Fitting a helical minibinder to an ACT domain

A tyrosine on one of the target's strands, with a phenylalanine and an isoleucine nearby, gave this site its aromatic, greasy character. The target was an ACT domain-containing protein from Eubacteriales, and the binder was a 78-residue minibinder. Every structure and outcome here was predicted by a model, and none was tested experimentally.

Target: MIKQVSVFLENKKGRLSEALEILHKNDINLRSLTIAETTDYGILRLIPNKPEQAAEKLKEAGFVVNQTKVLAIEVNDSPGSMLTVIKGLSMSDIDIEYSYCCLPVHEHKVVIILKVSDSEKAIELLRQSSCAKLIEAEAFA

Starting binder: GRAAIERLLELWEIAESVARQAPDSEAFQERLRKQAPAYKRVIAAGKRGEPSPEFKAVEDEMVDIIKDSPEDIKRARQ

Co-folded model of the target and the binder:
């Protein structure tokens, strides 16, 4: 599993730039950045190469921050690959709470981030899959 | 919808993380504890695909809880 850094943004426009500047100053690269937002707040989701340092530096700057363990899976960039993985998880009674894309590690592959209801069960199922490969934190260093 | 439930799940995770970092903040702990039953009802309804009249109130209170988080308490500790 890898670490996602979640950042609460009350005034997301001004605070987003500030958060990104902090990461830049500390030589922290992002493999993915998404925002889940409403009119009054946002939640910034980050996949940094240095998640503990990213969280620490953002906290020092006054951001409310959390680290969440997520799965990173690599699948072939083809129409059936992701569907097979999703169906396998669903048939095993594993809910996907949310998902999003991440920068690829290998050509002709896509990396998907998954937050699931049962991580241990999902890992076991994914290790047996012929069409998905678990990505470890070292791949993002 | 689905995106709204995802945001509420994350708000709760953030608030729990704050609670772990500030175990001595009785006010924060109490506010979060008082919201847990309503949060659980809203999440359960959302997973069933059902509307919840409590959703907006729970979301707003979770945002307020996080806004009133230990940043103020951290300042007081110095």
């Amino acid at each position: 599993m890898i670490k996602q850094v979640s950042v609460f943004l009350e005034n997301k426009k001004g605070r987003l730039s500030e958060a990104l500047e902090i990461l830049h100053k500390n030589d922290i690269n992002l493999r993915s950045l998404t925002i889940a937002e409403t009119t009054d707040y946002g939640i910034l989701r980050l996949i940094p190469n240095k998640p503990e340092q990213a969280a620490e530096k953002l906290k020092e700057a006054g951001f409310v921050v959390n680290q969440t363990k997520v799965l990173a899976i690599e699948v072939n960039d083809s129409p059936g690959s992701m569907l097979t993985v999703i169906k396998g998880l669903s048939m095993s009674d594993i809910d996907i709470e949310y998902s999003y894309c991440c920068l690829p590690v290998h050509e002709h592959k896509v990396v998907i981030i998954l937050k699931v209801s049962d991580s241990e069960k999902a890992i076991e199922l994914l290790r047996q899959s012929s069409c998905a490969k678990l990505i470890e934190a070292e791949a993002f260093a | 919808g689905r995106a709204a439930i995802e945001r509420l799940l994350e708000l709760w995770e953030i608030a729990e993380s704050v609670a772990r970092q500030a175990p001595d903040s009785e006010a924060f702990q109490e506010r979060l504890r008082k919201q847990a039953p309503a949060y659980k009802r809203v999440i359960a309804a959302g997973k069933r695909g059902e509307p919840s009249p409590e959703f907006k109130a729970v979301e707003d209170e979770m945002v307020d809880i996080i806004k009133d988080s230990p940043e103020d308490i951290k300042r007081a500790r110095q």

The binder met the target through helices 1 and 3. Each candidate was made from the best design so far, the incumbent, and compared with it. All edits were to the binder.

The first candidate combined R2->H, in a loop, with E6->F, E10->F and L11->M in helix 1. R2 had hydrogen-bonded to the target's I96 backbone, and E6 lay against its Y98. E10 formed a salt bridge with target R45, while L11 sat among target F8, Y41 and I43. With these edits, binding was expected to decrease. The phenylalanines kept the old packing, but the hydrogen bond and salt bridge went, and M11 missed F8. Any of those losses could have contributed.

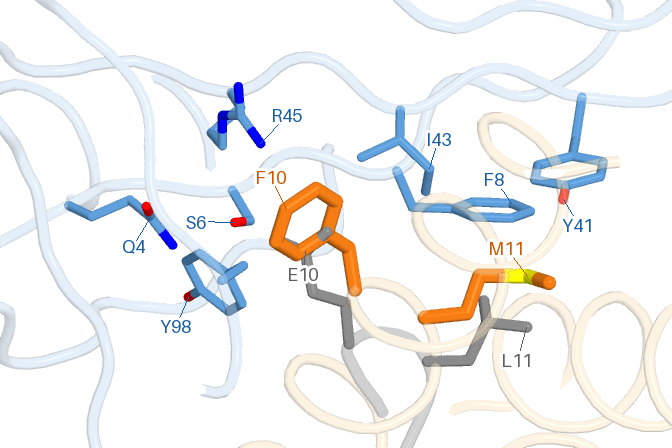
E10->F and L11->M near target F8, Y41, I43 and R45, with old side chains gray, new ones orange and target residues blue. Dashes in these pictures mark polar contacts in a single prediction; the description keeps to bonds found in a majority of the models.

Next, L11->K alone replaced the leucine lying against target F8, Y41 and I43. Following this edit, the binder was predicted to bind far less tightly. The model could not place it with confidence, probably because burying a charge among those rings and the isoleucine was too costly.

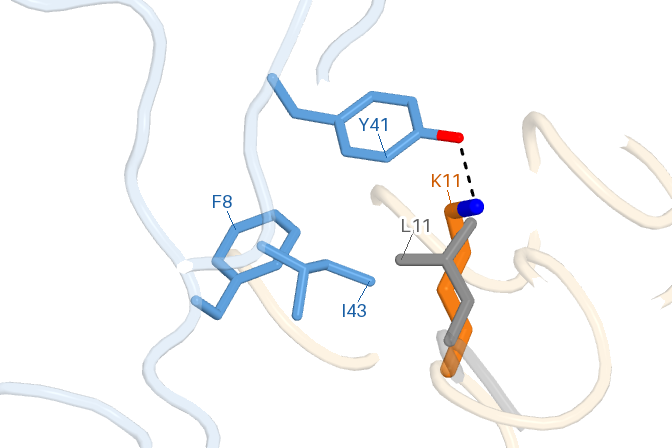
L11->K with target F8, Y41 and I43.

I14->T, in helix 1, came with K67->L, in helix 3. I14 had touched target I43, and K67 the target's F8 and E10. Swapped into the incumbent, the pair impaired predicted binding. The binder took a different pose, with T14 on F8 and L67 spread over target S6 to F8, I43 and V64 to N66. The leucine may have drawn helix 3 onto the greasy patch at the expense of the original fit.

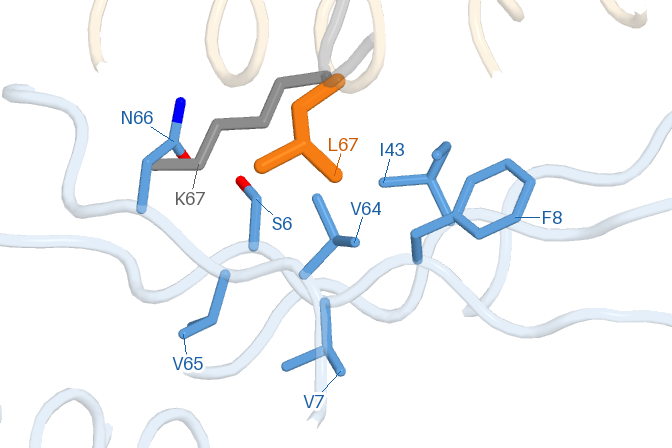
K67->L with target F8, I43 and V64 to N66, the old binder laid onto the new pose.

L9->I and S17->G both fell in helix 1, where L9 rested on target E97 and S17 hydrogen-bonded to target N66. In the model, they seemed to enhance affinity, and this candidate became the incumbent. I9 now reached target Y98 too, while G17 only grazed N66. Binder E13 gained hydrogen bonds with N66 and Y98, and I14 met target S6. Removing the serine side chain may have let the helix settle closer, though neither edit was tried alone.

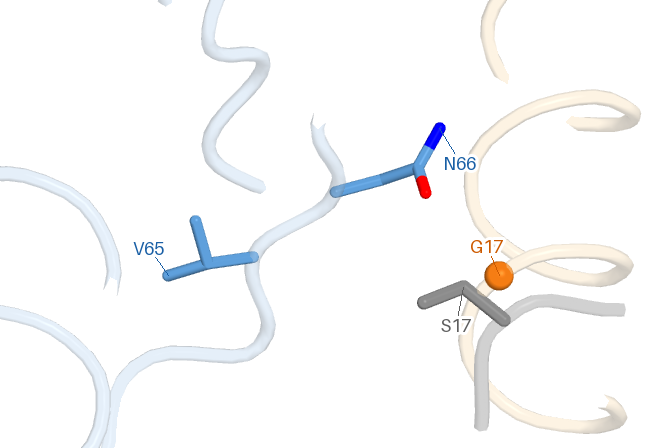
S17->G beside target V65 and N66.

P70->N replaced a helix 3 proline that had no lasting contact with the target. Per the model, it probably enhanced recognition, and it was carried forward. N70 and binder V18 both came to rest on target V64, although binder R20 and Q21 lost hydrogen bonds. Proline lacks the backbone NH that a helix uses, so its removal plausibly let helix 3 sit better.

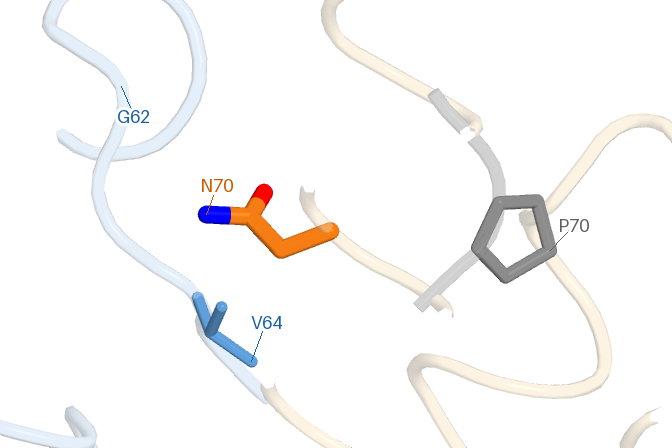
P70->N near target G62 and V64, the old binder laid onto the new pose.

I66->F and N70->W changed two helix 3 residues touching target V64, of which I66 also touched target F8. Once they were in place, binding was expected to fall sharply. F66 kept both partners, but W70 lay on target G62 instead, and binder R7 lost its hydrogen bond and packing with target Y41. The added bulk may have levered the binder out of position.

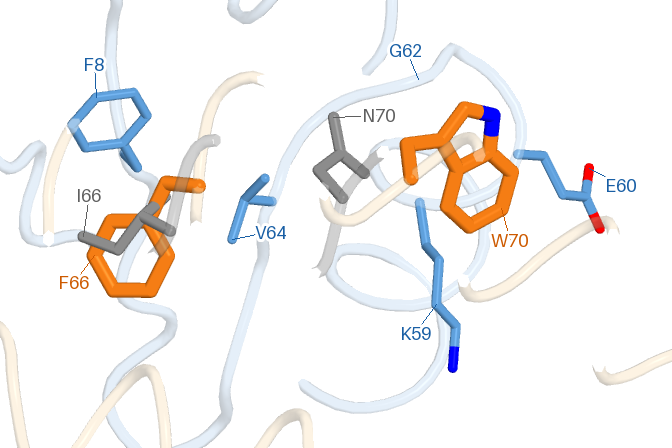
I66->F and N70->W with target F8, G62 and V64.

E10->D shortened a binder side chain that by now hydrogen-bonded to target Q4 and S6, besides touching I43 and pairing with R45. After this edit, the binder was predicted to bind about as tightly as the incumbent, which stayed. D10 gave up the hydrogen bonds but kept I43 and the salt bridge, and binder E6 also paired with R45. The charge apparently mattered more than the reach.

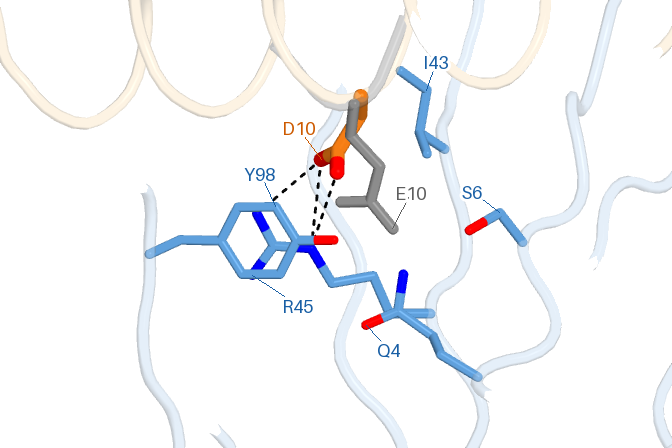
E10->D with target Q4, S6, I43 and R45.

I66->H altered only the isoleucine packed against target F8 and V64. Placed in the incumbent, it severely impaired modelled binding. H66 touched F8 but not V64, and binder R7 again came off target Y41. A flat, polar ring was probably a poor substitute for a branched hydrocarbon, and its shape may have disturbed the fit much as the phenylalanine candidate had.

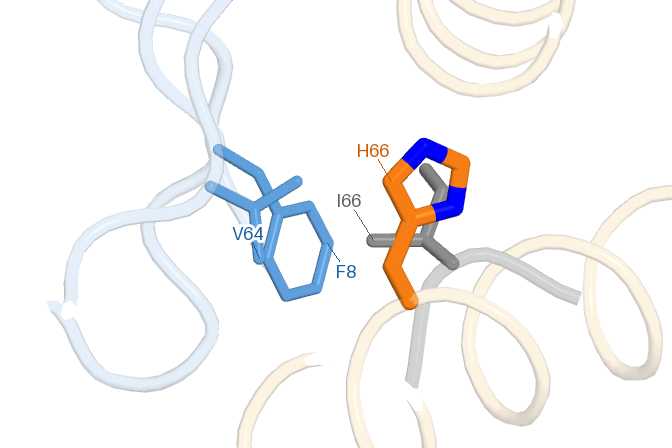
I66->H with target F8 and V64.

E10->A was paired with R77->V. E10 held the salt bridge to target R45, and R77, in helix 3, hydrogen-bonded to the backbone of target K59. The edits seemed to diminish predicted affinity. A10 retained only target I43, and V77 made no sustained contact. Polar anchors had gone from both helices, and either loss might explain the result.

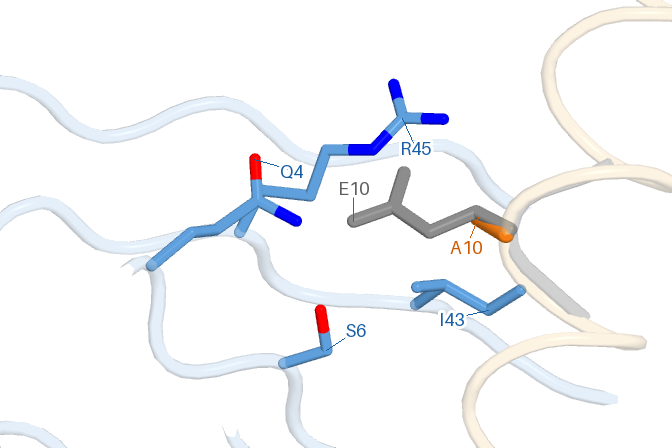
E10->A with target Q4, S6, I43 and R45.

I14->L moved the branch point of a side chain lying on target S6 and I43. According to the model, it probably left recognition intact, and the incumbent stood. L14 also reached target F8 and V64 to N66, but binder E13 lost its hydrogen bonds to N66 and Y98, and I9 left Y98. The gains and losses may have cancelled.

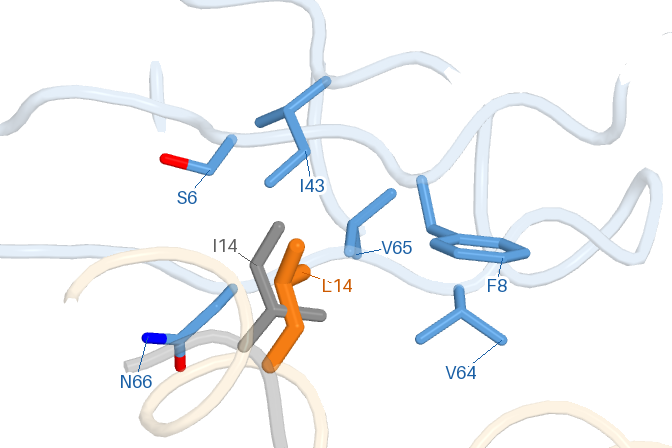
I14->L with target S6, F8, I43 and V64 to N66.

A3->E and Q21->E lay toward opposite ends of helix 1. A3 had no regular partner, and Q21 just brushed target K59 and V65. With both included, binding was expected to increase, and the candidate took over as incumbent. E3 stayed clear of the target, while E21 formed a salt bridge with K59. That charge pair was the likelier cause, although it was never isolated.

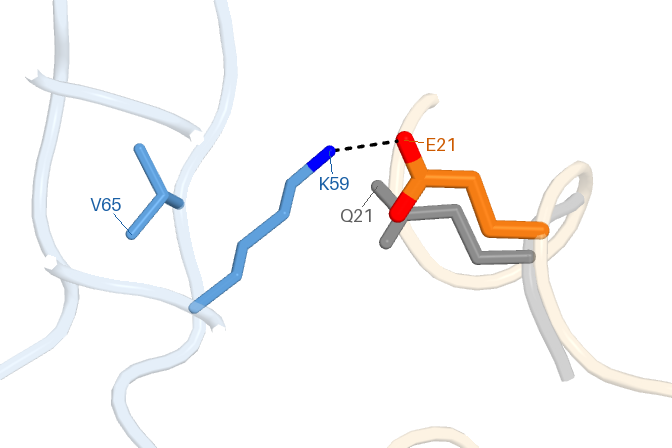
Q21->E with target K59 and V65.

The next candidate carried E6->V, E13->N, I14->L and K74->L. E6 had lain on target Y98, I14 on target S6 and I43, and K74 had skimmed target G62. E13 bonded to target N66, Y98 and K115, but sat near the like-charged E97. Following these edits, the binder was predicted to bind more tightly, and all four were kept. V6 packed against E97 and Y98, and L14 against I43 and V64 to N66. N13 and L74 made only glancing contact, while binder R77 added a hydrogen bond to the target's E60 backbone. Removing acids near E97 may have relieved repulsion. Since I14->L alone had been neutral, any benefit from it presumably depended on the other edits.

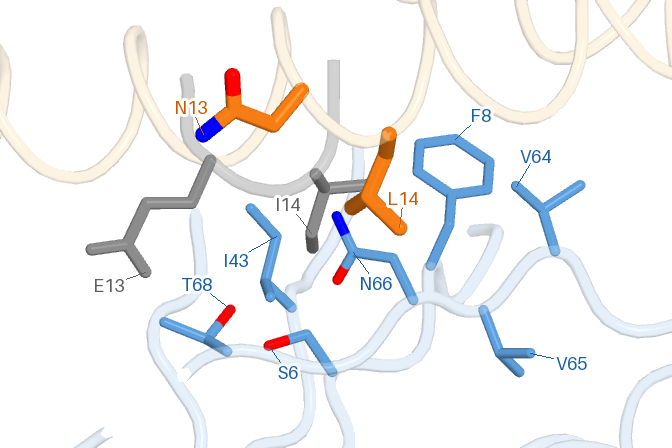
E13->N and I14->L with target I43, V64, V65 and N66.

I5->L, N13->A, V63->L and R77->E followed. I5 had no settled contact and N13 grazed target N66, whereas V63 packed on target F8 and Y41, and R77 bonded to the target backbone at K59 and E60. Introduced into the incumbent, the set weakened predicted binding. The first three positions behaved much as before, but E77 lost its hold. That was the likeliest cause, since glutamate cannot donate hydrogen bonds to backbone carbonyls as arginine does.

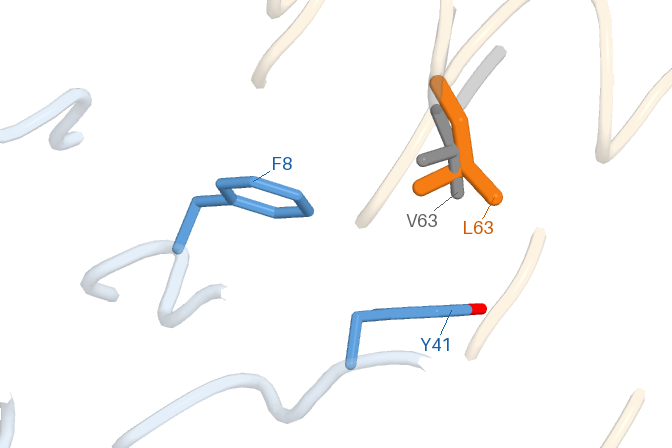
V63->L with target F8 and Y41.

Another candidate joined L11->F, E59->G, I66->V and L74->V. L11 and I66 flanked target F8, binder E59 packed against and hydrogen-bonded to target Y41, and L74 brushed target G62. Together they seemed to diminish computed affinity greatly. F11, V66 and V74 kept the old partners, but both G59 and binder R7 lost Y41, and binder L14 left target V64. Releasing the tyrosine was a plausible cause, though altered packing could also have contributed.

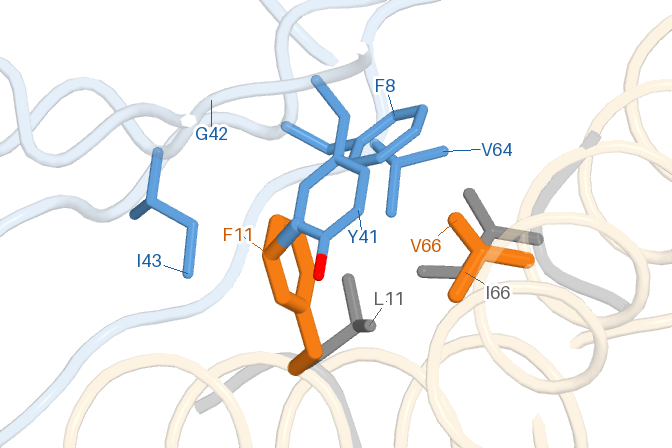
L11->F and I66->V with target F8, Y41, I43 and V64.

L14->M and E59->W replaced the leucine on target I43 and V64 to N66 and the glutamate on target Y41. Per the model, they probably impaired recognition severely. M14 remained well surrounded, but W59 lay on target T38, and binder R7 lost both T38 and Y41. As with glycine, replacing E59 coincided with losing R7's grip, suggesting that the two held the tyrosine jointly.

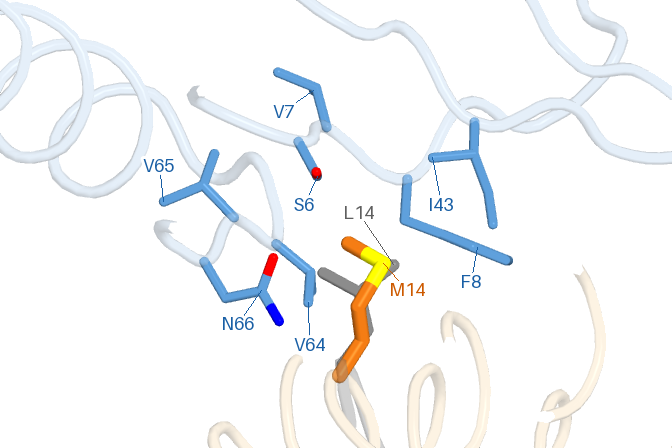
L14->M with target V7, F8, I43, V64 and V65.

R7->Y came with E10->G. R7 had lain along target A36, T38 and Y41, hydrogen-bonding to the last, while E10 touched target I43 and paired with R45. With these edits, binding was expected to drop steeply. Y7 packed broadly but made no hydrogen bond to Y41, and G10 lost the salt bridge. Binder L11 also left Y41, and L14 left I43. Wider contact apparently could not replace the specific interactions, and glycine may have loosened the helix.

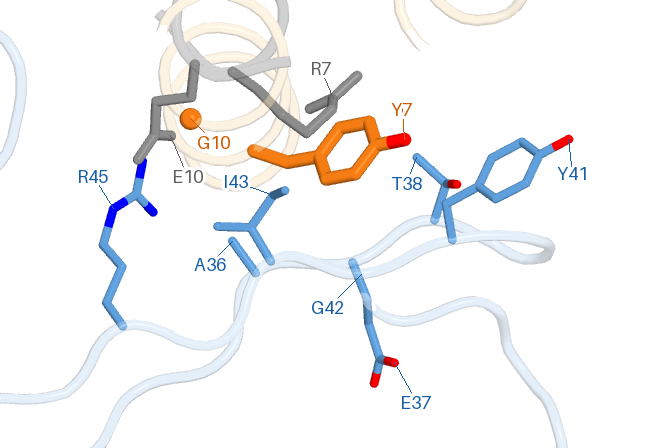
R7->Y and E10->G with target A36, T38, Y41, I43 and R45.

The best design overall was the one made by E6->V, E13->N, I14->L and K74->L, which also inherited L9->I, S17->G, P70->N, A3->E and Q21->E. It was predicted to bind far better than the start, with a confidently modelled interface.

Final binder: GREAIVRLIELWNLAEGVAREAPDSEAFQERLRKQAPAYKRVIAAGKRGEPSPEFKAVEDEMVDIIKDSNEDILRARQ

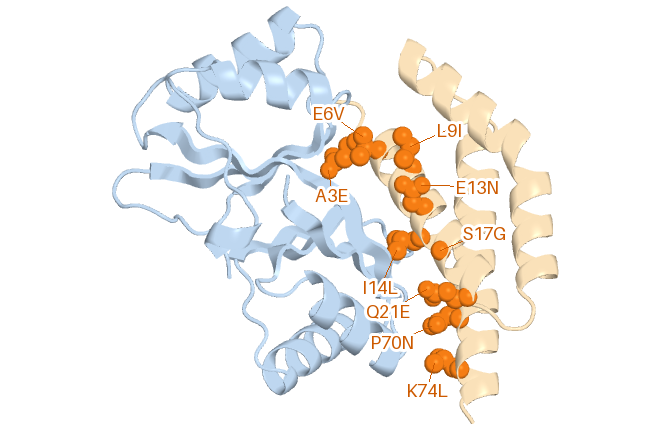
The final complex, with the target pale blue, the binder pale orange and side chains that differ from the start as orange spheres.

For this target, the predictions favored aliphatic side chains over its F8, Y41, I43 and V64: leucine at binder position 11, leucine or isoleucine at 14, valine at 63 and isoleucine at 66. Around that core, they favored binder R7 and E59 on the tyrosine, an acid at 10 for target R45, and asparagine over proline at 70. Edits made in groups gave less certain support to an acid at 21 for target K59, arginine at 77 for the backbone of K59 and E60, and neutral residues at 6 and 13 near target E97. The clearest things to avoid were lysine at 11 and histidine at 66, and every candidate that broke the hydrogen bond between binder R7 and target Y41 was predicted to bind far worse.